A glutamate sits in a loop near the C-terminus of the target, a bacterial STAS domain-containing protein, flanked by two phenylalanines. Like any glutamate, it offers both a charged tip for polar partners and a short hydrocarbon stem for nonpolar ones.

Target sequence: MTAALTWEKQGETLALNGELDRDTLLSFWNARQQQMSAVQTVDVSGLSHVDSAGLAMLVRLRGERPEAPFVLSGVSANLQMLMSLYGVEFEFSQNA

The binder was a nanobody (VHH) of 121 residues, and each round compared a variant with the current lead, the best design up to that point. Structures and outcomes alike were computed, so a prediction, not an experiment, settled every comparison. Residues are numbered sequentially along each chain, not by an antibody scheme.

Starting nanobody: EVQLLESGGGEVQPGGSLRLSCAASGFTVSRSFMSWYRQAPGKQREWVSTITLLGRTYYAESVKGRFTISRDNAKNTLYLQMSSLRAEDTAVYYCAARSLVSSSGSIKRYWGQGTLVTVKP

Predicted structure:
Amino acid sequence: MTAALTWEKQGETLALNGELDRDTLLSFWNARQQQMSAVQTVDVSGLSHVDSAGLAMLVRLRGERPEAPFVLSGVSANLQMLMSLYGVEFEFSQNA
Amino acid sequence: EVQLLESGGGEVQPGGSLRLSCAASGFTVSRSFMSWYRQAPGKQREWVSTITLLGRTYYAESVKGRFTISRDNAKNTLYLQMSSLRAEDTAVYYCAARSLVSSSGSIKRYWGQGTLVTVKP
């Protein structure tokens, strides 16, 4: 497994892939203004690893975009556990 | 069919208060990001406030402390309580929704027709 974080924007969905942690997050953080434009969903199903710094990045992304909030999709059991540990809640995609 | 119907606009003196309502049908307010926008004559539409599914509220800096967004899930209705109104708040106010309940497609956006708020000089 590469230790890189990558991302792909498809319409209004931003997909994050690979590892999102203290060692990988900076590249996305530096690109975030451009990459988050018009994003409504951040798909995290492709993340193999997230640490507390990665989770903090997601929280800060949410706080920077109050006029255009996003939801998470594809949240893993490990990421749910990390969110629960730190008392973090996100809006998720929901069925009709 | 989805509909958003704003009401509660009118004329008010500076420093006064108004409460706007947005009655929604065809979707569930509590499963959507609900927002207020406004557009003054000759200006671009600007974001005013948002309430999320979890009840988090956000405000544009220009209205923070004076406006309060809320919703009544039982009535499927969004509100904007406006106080300490100023001449620069004069605008047509729009209710907007981004439904996160998707049967097979992208997130849908809906707009109301607007309600006029005039703050007299």
């Amino acid at each position: 497994m590469t230790a890189a974080l990558t991302w792909e924007k498809q319409g209004e969905t931003l997909a994050l892939n690979g590892e999102l942690d203290r060692d990988t997050l900076l590249s996305f953080w530096n690109a975030r203004q451009q990459q988050m434009s018009a994003v409504q969903t951040v798909d995290v199903s492709g993340l193999s690893h997230v640490d507390s710094a990665g989770l903090a990045m997601l929280v800060r992304l949410r706080g920077e975009r109050p006029e255009a909030p996003f939801v998470l999709s594809g949240v893993s059991a490990n990421l749910q556990m990390l969110m629960s540990l730190y008392g973090v809640e996100f809006e998720f995609s929901q069925n009709a | 069919e989805v509909q958003l119907l704003e009401s509660g606009g009118g004329e008010v003196q500076p420093g006064g208060s108004l409460r706007l309502s947005c009655a929604a049908s065809g979707f569930t307010v509590s499963r959507s990001f609900m927002s207020w926008y406004r557009q003054a004559p000759g200006k671009q539409r600007e974001w005013v406030s948002t309430i999320t599914l979890l009840g988090r509220t956000y405000y544009a800096e220009s209205v923070k402390g004076r406006f309060t967004i809320s919703r009544d899930n039982a009535k499927n209705t969004l509100y904007l309580q406006m106080s300490s109104l100023r001449a620069e708040d004069t605008a047509v106010y729009y209710c907007a929704a981004r439904s996160l309940v998707s049967s097979s497609g992208s997130i849908k956006r809906y707009w109301g027709q607007g309600t006029l708020v005039t703050v007299k000089p």

## Round 1: T52N/V101Q

The pair T52N/V101Q reduced predicted binding, and the start remained the current lead. Both edits introduced amide side chains, one in the binder's CDR2 and one in CDR3. Neither design could be placed reliably on the target, so no contacts explained the drop.

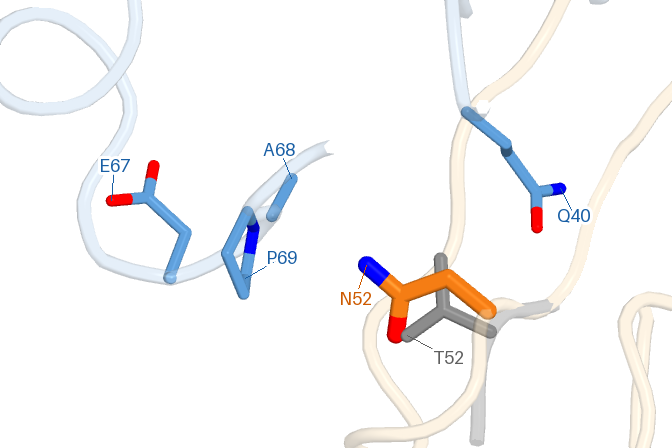
T52N near target Gln40, Glu67, Ala68 and Pro69, with the old binder laid onto the new pose, the old side chain gray, the new one orange and target residues blue. Dashes in these pictures mark polar contacts in a single prediction; the text follows the consensus of the predictions, so the two can differ.

## Round 2: V101T

With V101T, predicted binding was essentially unchanged. Threonine kept the branched shape of the binder's Val101 while trading a methyl for a hydroxyl. The pose stayed uncertain, and the edit was not kept.

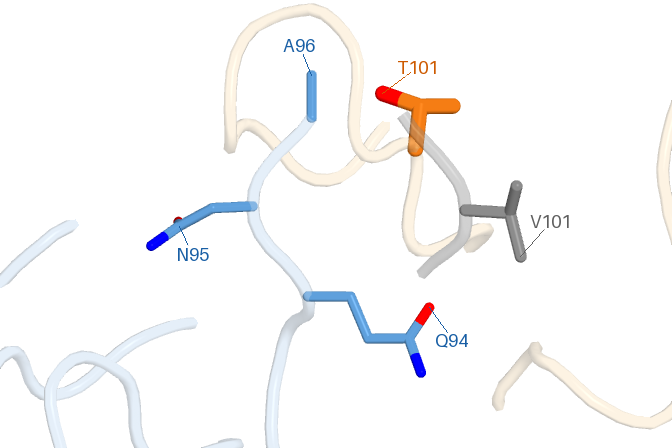
V101T beside target Gln94, Asn95 and Ala96.

## Round 3: R98F

R98F, in CDR3, reduced predicted binding and was dropped. An aromatic ring replaced a flexible, positively charged hydrogen-bond donor, but without a trustworthy pose it was unclear which property mattered.

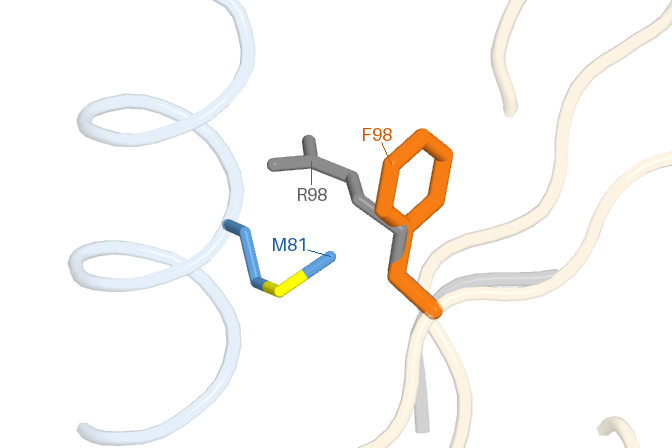
R98F near target Met81, with the old binder laid onto the new pose.

## Round 4: R31K/V101T

Combining R31K/V101T left predicted binding about the same. The CDR1 edit preserved a positive charge, and the CDR3 edit repeated round 2. The binder's placement was still unresolved, and neither edit went forward.

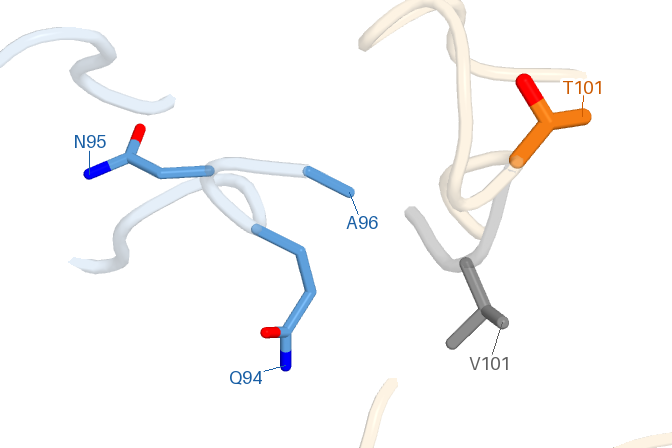
V101T with target Gln94, Asn95 and Ala96.

## Round 5: Y58R/R109N

After Y58R/R109N, predicted binding was reduced. The binder gained a positive charge in CDR2 and gave one up in CDR3. There were no dependable contacts to interpret, and the start stayed in place.

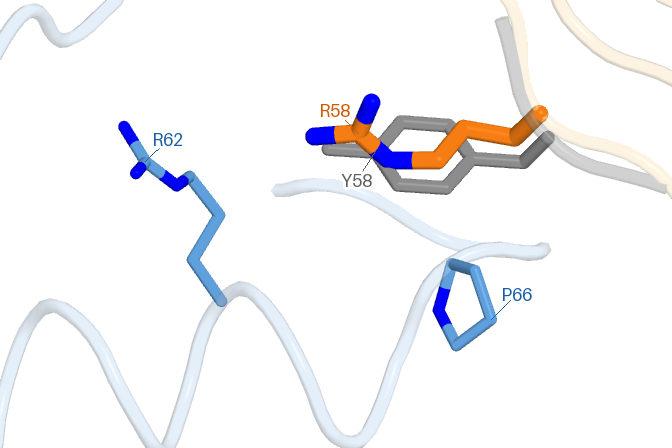
Y58R near target Arg62 and Pro66.

## Round 6: R56K

The CDR2 edit R56K greatly improved predicted binding, and the variant became the current lead. The binder now took up a well-defined pose, with its Lys56 lying against the target's Arg62.

That contact brought two positive charges together, so it did not readily explain the gain. The slimmer lysine may have been easier to accommodate in this version of the loop, but the start offered no reliable pose for comparison.

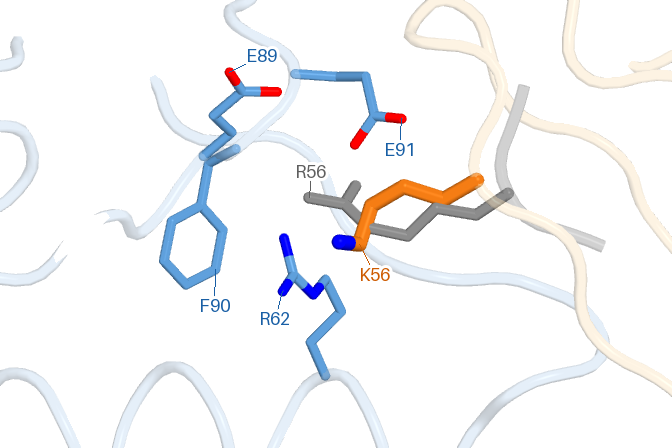
R56K among target Arg62, Glu89, Phe90 and Glu91.

## Round 7: T52S/K56R/Y58N

T52S/K56R/Y58N, all in CDR2, improved predicted binding and gave the next lead. The binder's Ser52 kept the hydrogen bond that threonine had made to target Glu91 and also nestled against that residue. The restored Arg56 still lay close to target Arg62, but formed a salt bridge with Glu91 that lysine had not. Binder Asn58 touched target Pro66, whereas tyrosine had also reached Pro69.

Elsewhere, binder Leu54 lost a backbone hydrogen bond to target Glu91, and binder Arg98 stopped resting on target Gln40. Smaller neighbours may have let arginine reach the glutamate, which would explain why it suited this loop better than the starting one, though no edit was isolated.

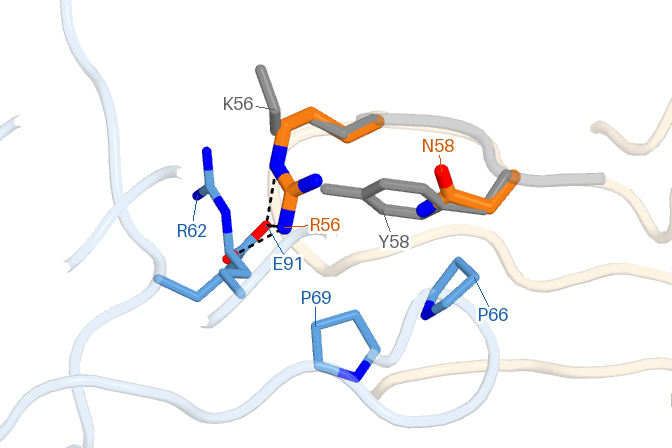
K56R/Y58N with target Arg62, Pro66, Pro69 and Glu91.

## Round 8: N58Y/V101I

N58Y/V101I sharply reduced predicted binding and was set aside. Binder Tyr58 again spanned the target's Pro66 and Pro69, but the salt bridge from binder Arg56 to target Glu91 disappeared. In CDR3, Ile101 only grazed target Gln94, against which valine had sat.

The ring may have disturbed its CDR2 neighbour, although the isoleucine could share the blame. Either way, covering more of the proline surface did not offset the losses.

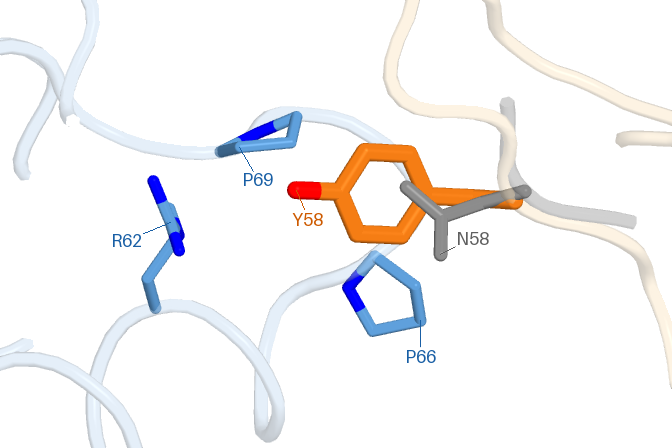
N58Y beside target Arg62, Pro66 and Pro69.

## Round 9: L54K/R56Q/V101G

Under L54K/R56Q/V101G, predicted binding was greatly reduced, and the variant had no reliable pose. In the current lead, which was retained, Leu54 lay across target Glu89, Phe90 and Glu91, Arg56 paired with target Glu91, and Val101 met target Gln94.

Lysine might seem a natural partner for a stretch rich in glutamate. Together, however, these edits removed a hydrophobic side chain, the charge behind a salt bridge and a CDR3 contact, and any of those losses could have mattered.

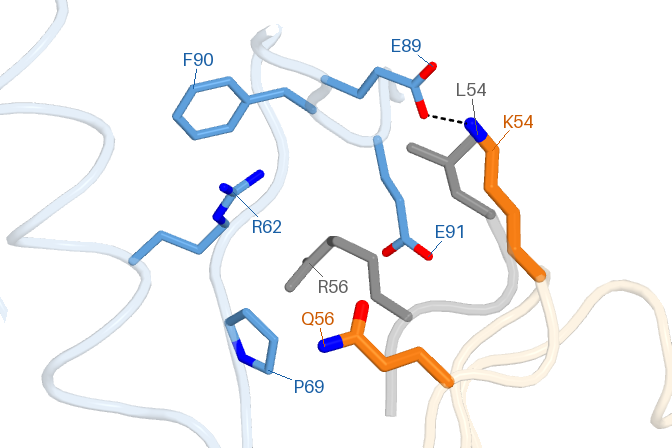
L54K/R56Q with target Arg62, Pro69, Glu89, Phe90 and Glu91.

## Round 10: L54I/S104K

L54I/S104K improved predicted binding by a wide margin, and both edits were carried forward. Binder Ile54 covered the same target residues as leucine, Glu89 through Glu91. In CDR3, Ser104 had made no lasting contact, while Lys104 brushed target Thr41, Ser73 and Ser93.

The clearer changes appeared at unedited positions. The backbones of binder Ser103 and Gly105 gained hydrogen bonds to target Ser93 and Thr41, respectively, and binder Arg31 settled against target Ala96. This suggested a better-seated CDR3, though the credit could not be divided between the edits.

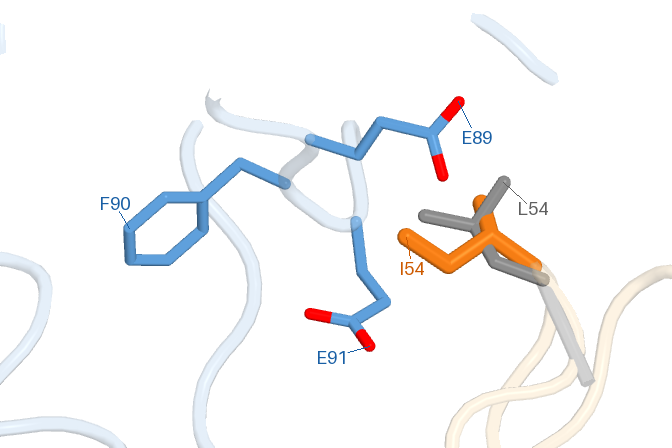
L54I against target Glu89, Phe90 and Glu91.

## Round 11: F33W/I54L/I107L

With F33W/I54L/I107L, predicted binding fell steeply and the pose became uncertain, so the current lead stood. Its Phe33, in CDR1, sat on target Pro69, Val71 and Glu91, its Ile54 on the target's Glu89 to Glu91 stretch, and its Ile107 on target Gln40.

All three replacements were hydrophobic, which pointed to shape as the problem. Tryptophan may have been too large, or the differently branched leucines may have fitted less well.

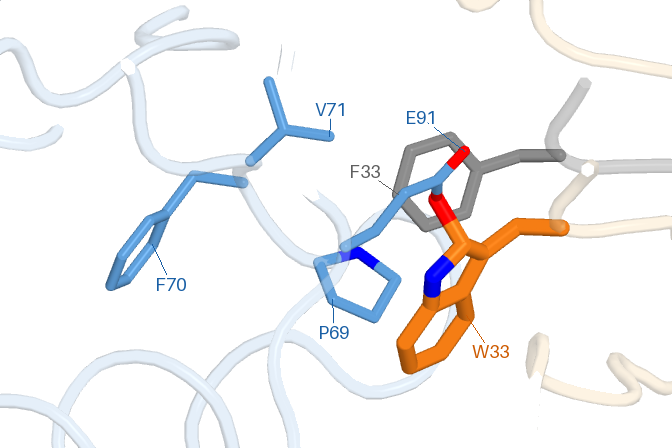
F33W near target Pro69, Phe70, Val71 and Glu91.

## Round 12: N58F/S103T

N58F/S103T strongly reduced predicted binding, left no dependable pose and was discarded. In the current lead, Asn58 touched target Pro66 and hydrogen-bonded to its backbone, a bond that a phenylalanine side chain cannot make. Binder Ser103 lay against target Gln94 and bonded through its backbone to Ser93, where an added methyl might have crowded the fit.

As in round 8, an aromatic residue at binder position 58 accompanied a large loss, but again alongside another edit.

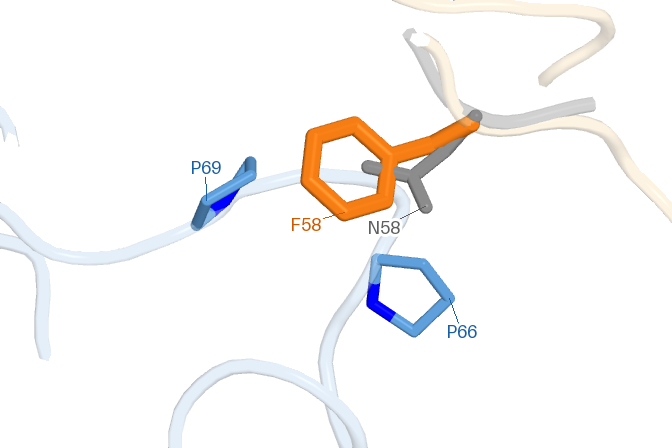
N58F beside target Pro66 and Pro69.

## Round 13: S102M

The single edit S102M greatly reduced predicted binding and was rejected. Binder Ser102 had only skimmed target Ser93, and methionine found no stable partner. Around it, binder Leu100 came away from Ser93, and the backbone hydrogen bonds from binder Ser103 and Gly105 to the target were lost.

The serine probably supported the shape of CDR3. A residue that hardly meets the target can still position the ones that do.

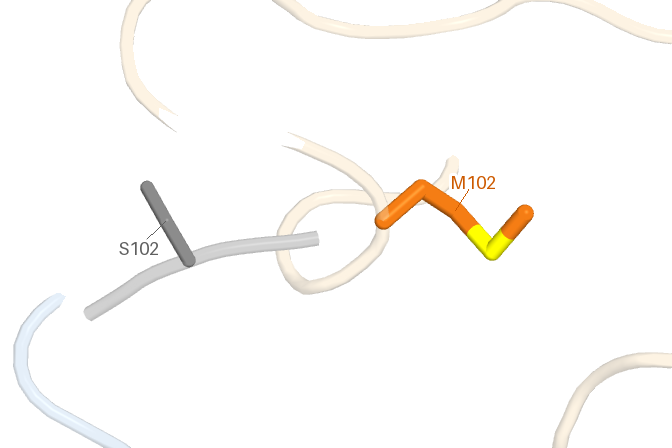
S102M with the old binder laid onto the new pose and no target residue near enough to draw.

## Round 14: F33M

F33M reduced predicted binding, so phenylalanine stayed. Methionine maintained contact with target Pro69 and Glu91 but missed Val71, and binder Arg31 parted from target Ala96. New contacts from binder Tyr37 to target Glu67, including a hydrogen bond, and from binder Ser103 to target Asn95 did not compensate. A flat ring seemed to span this patch better than a flexible chain.

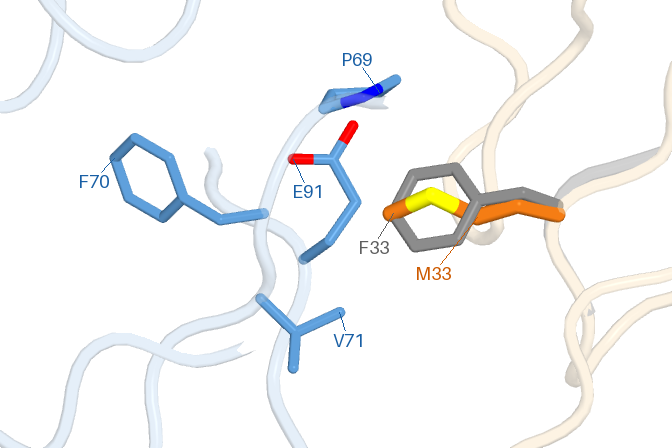
F33M with target Pro69, Phe70, Val71 and Glu91.

## Round 15: F33L/S52R/S102Y

For F33L/S52R/S102Y, predicted binding was much reduced, and none of the edits was kept. Binder Leu33 reached target Glu91 but neither Pro69 nor Val71. Binder Arg52 formed a salt bridge with target Glu91, where serine had hydrogen-bonded, and also bonded to the Glu89 backbone, but it pressed against the target's positive Arg62. Binder Tyr102 made backbone-to-backbone hydrogen bonds with target Gln94 and Ala96.

The pose shifted, and binder Ile54 lost its hold on target Phe90 and Glu91. The attractive new bonds apparently came at the expense of more valuable packing.

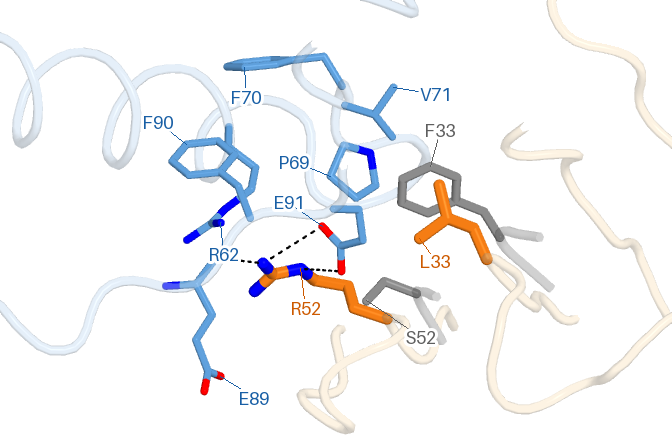
S52R/F33L among target Arg62, Pro69, Val71, Glu89 and Glu91.

## Round 16: R109N

On its own, R109N reduced predicted binding and was not adopted. Binder Arg109 had formed a salt bridge with target Glu12, whereas the shorter, neutral asparagine made no persistent contact. Binder Leu100 also left target Val71, and the backbone hydrogen bonds of binder Ser103 and Gly105 vanished. Although binder Tyr37 picked up target Glu67, CDR3 appeared to have lost an anchor.

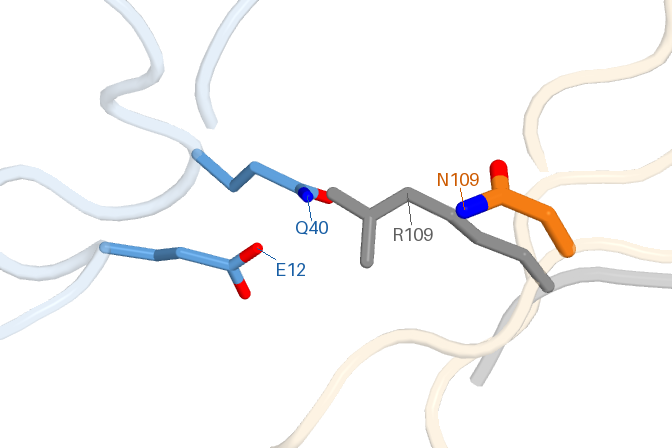
R109N near target Glu12 and Gln40.

## Round 17: R31K

R31K left predicted binding effectively unchanged, and the current lead was retained. Lysine rested on target Ala96 as arginine had, suggesting that either long, basic side chain served. Binder Ile107 lost contact with target Gln40 at no evident cost.

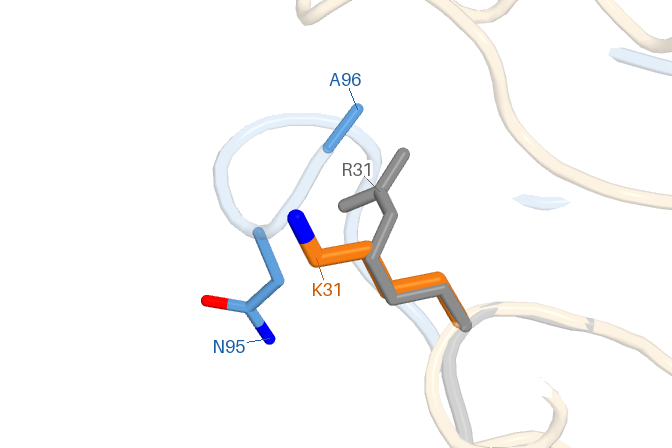
R31K beside target Asn95 and Ala96.

## Round 18: F33Y/I107F

With F33Y/I107F, predicted binding held about level, and the edits were not taken up. Binder Tyr33 preserved the ring's contacts and added a hydrogen bond to the backbone of target Phe70. Binder Phe107 stayed on target Gln40 and extended to Val71, while binder Leu100 lost that same valine. Binder Tyr37 again engaged target Glu67.

Some packing was thus merely exchanged, and the new hydrogen bonds may only have repaid the cost of removing polar groups from water.

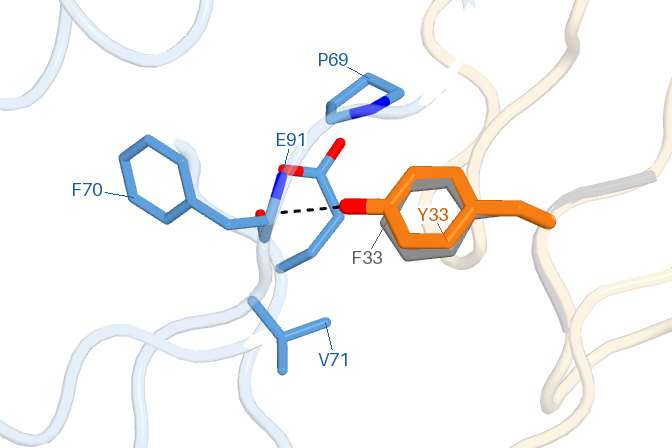
F33Y with target Pro69, Phe70, Val71 and Glu91.

## The final design

The best design was the lead from round 10, with predicted binding far above that of the start and a confidently modelled interface. It carried T52S/L54I/Y58N/S104K, position 56 having returned to arginine.

Final nanobody: EVQLLESGGGEVQPGGSLRLSCAASGFTVSRSFMSWYRQAPGKQREWVSTISLIGRTNYAESVKGRFTISRDNAKNTLYLQMSSLRAEDTAVYYCAARSLVSSKGSIKRYWGQGTLVTVKP

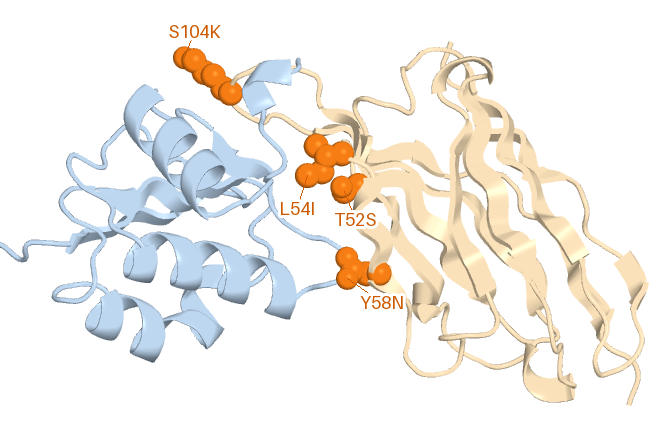
The whole final complex, with the target pale blue, the binder pale orange and side chains that differ from the start as orange spheres.

## What this target wants from a binder

The predictions favored a CDR2 that surrounded target Glu91, with a small hydrogen-bonding Ser52, hydrophobic Leu53 and Ile54, and a salt bridge from Arg56. Arginine's value there depended on context, since lysine did much better in the starting loop. The target's Pro69 and Val71 suited a single aromatic ring at binder position 33, either phenylalanine or, in the one pairing tried, tyrosine. The backbone of target Pro66 and Glu67 took hydrogen bonds from the binder's compact, polar Asn58 and Thr50, with framework Trp47 packed alongside.

In CDR3, the favored design used Arg98 to hydrogen-bond with target Gln40 and the Pro69 backbone, Leu100 to cover target Val71 and Ser93, and Arg109 to pair with target Glu12. It kept a small Ser102, with the nearby backbone bonded to target Ser93 and Thr41. Binder position 31 accepted either arginine or lysine.

The predictions disfavored methionine at binder positions 33 and 102, phenylalanine at 98 and asparagine at 109. Less certainly, because they came with other edits, they disfavored tryptophan or leucine at 33, arginine at 52, lysine at 54 and aromatic rings at 58. Added contacts did not raise predicted binding when the packing around target Glu91 or the CDR3 backbone bonds gave way.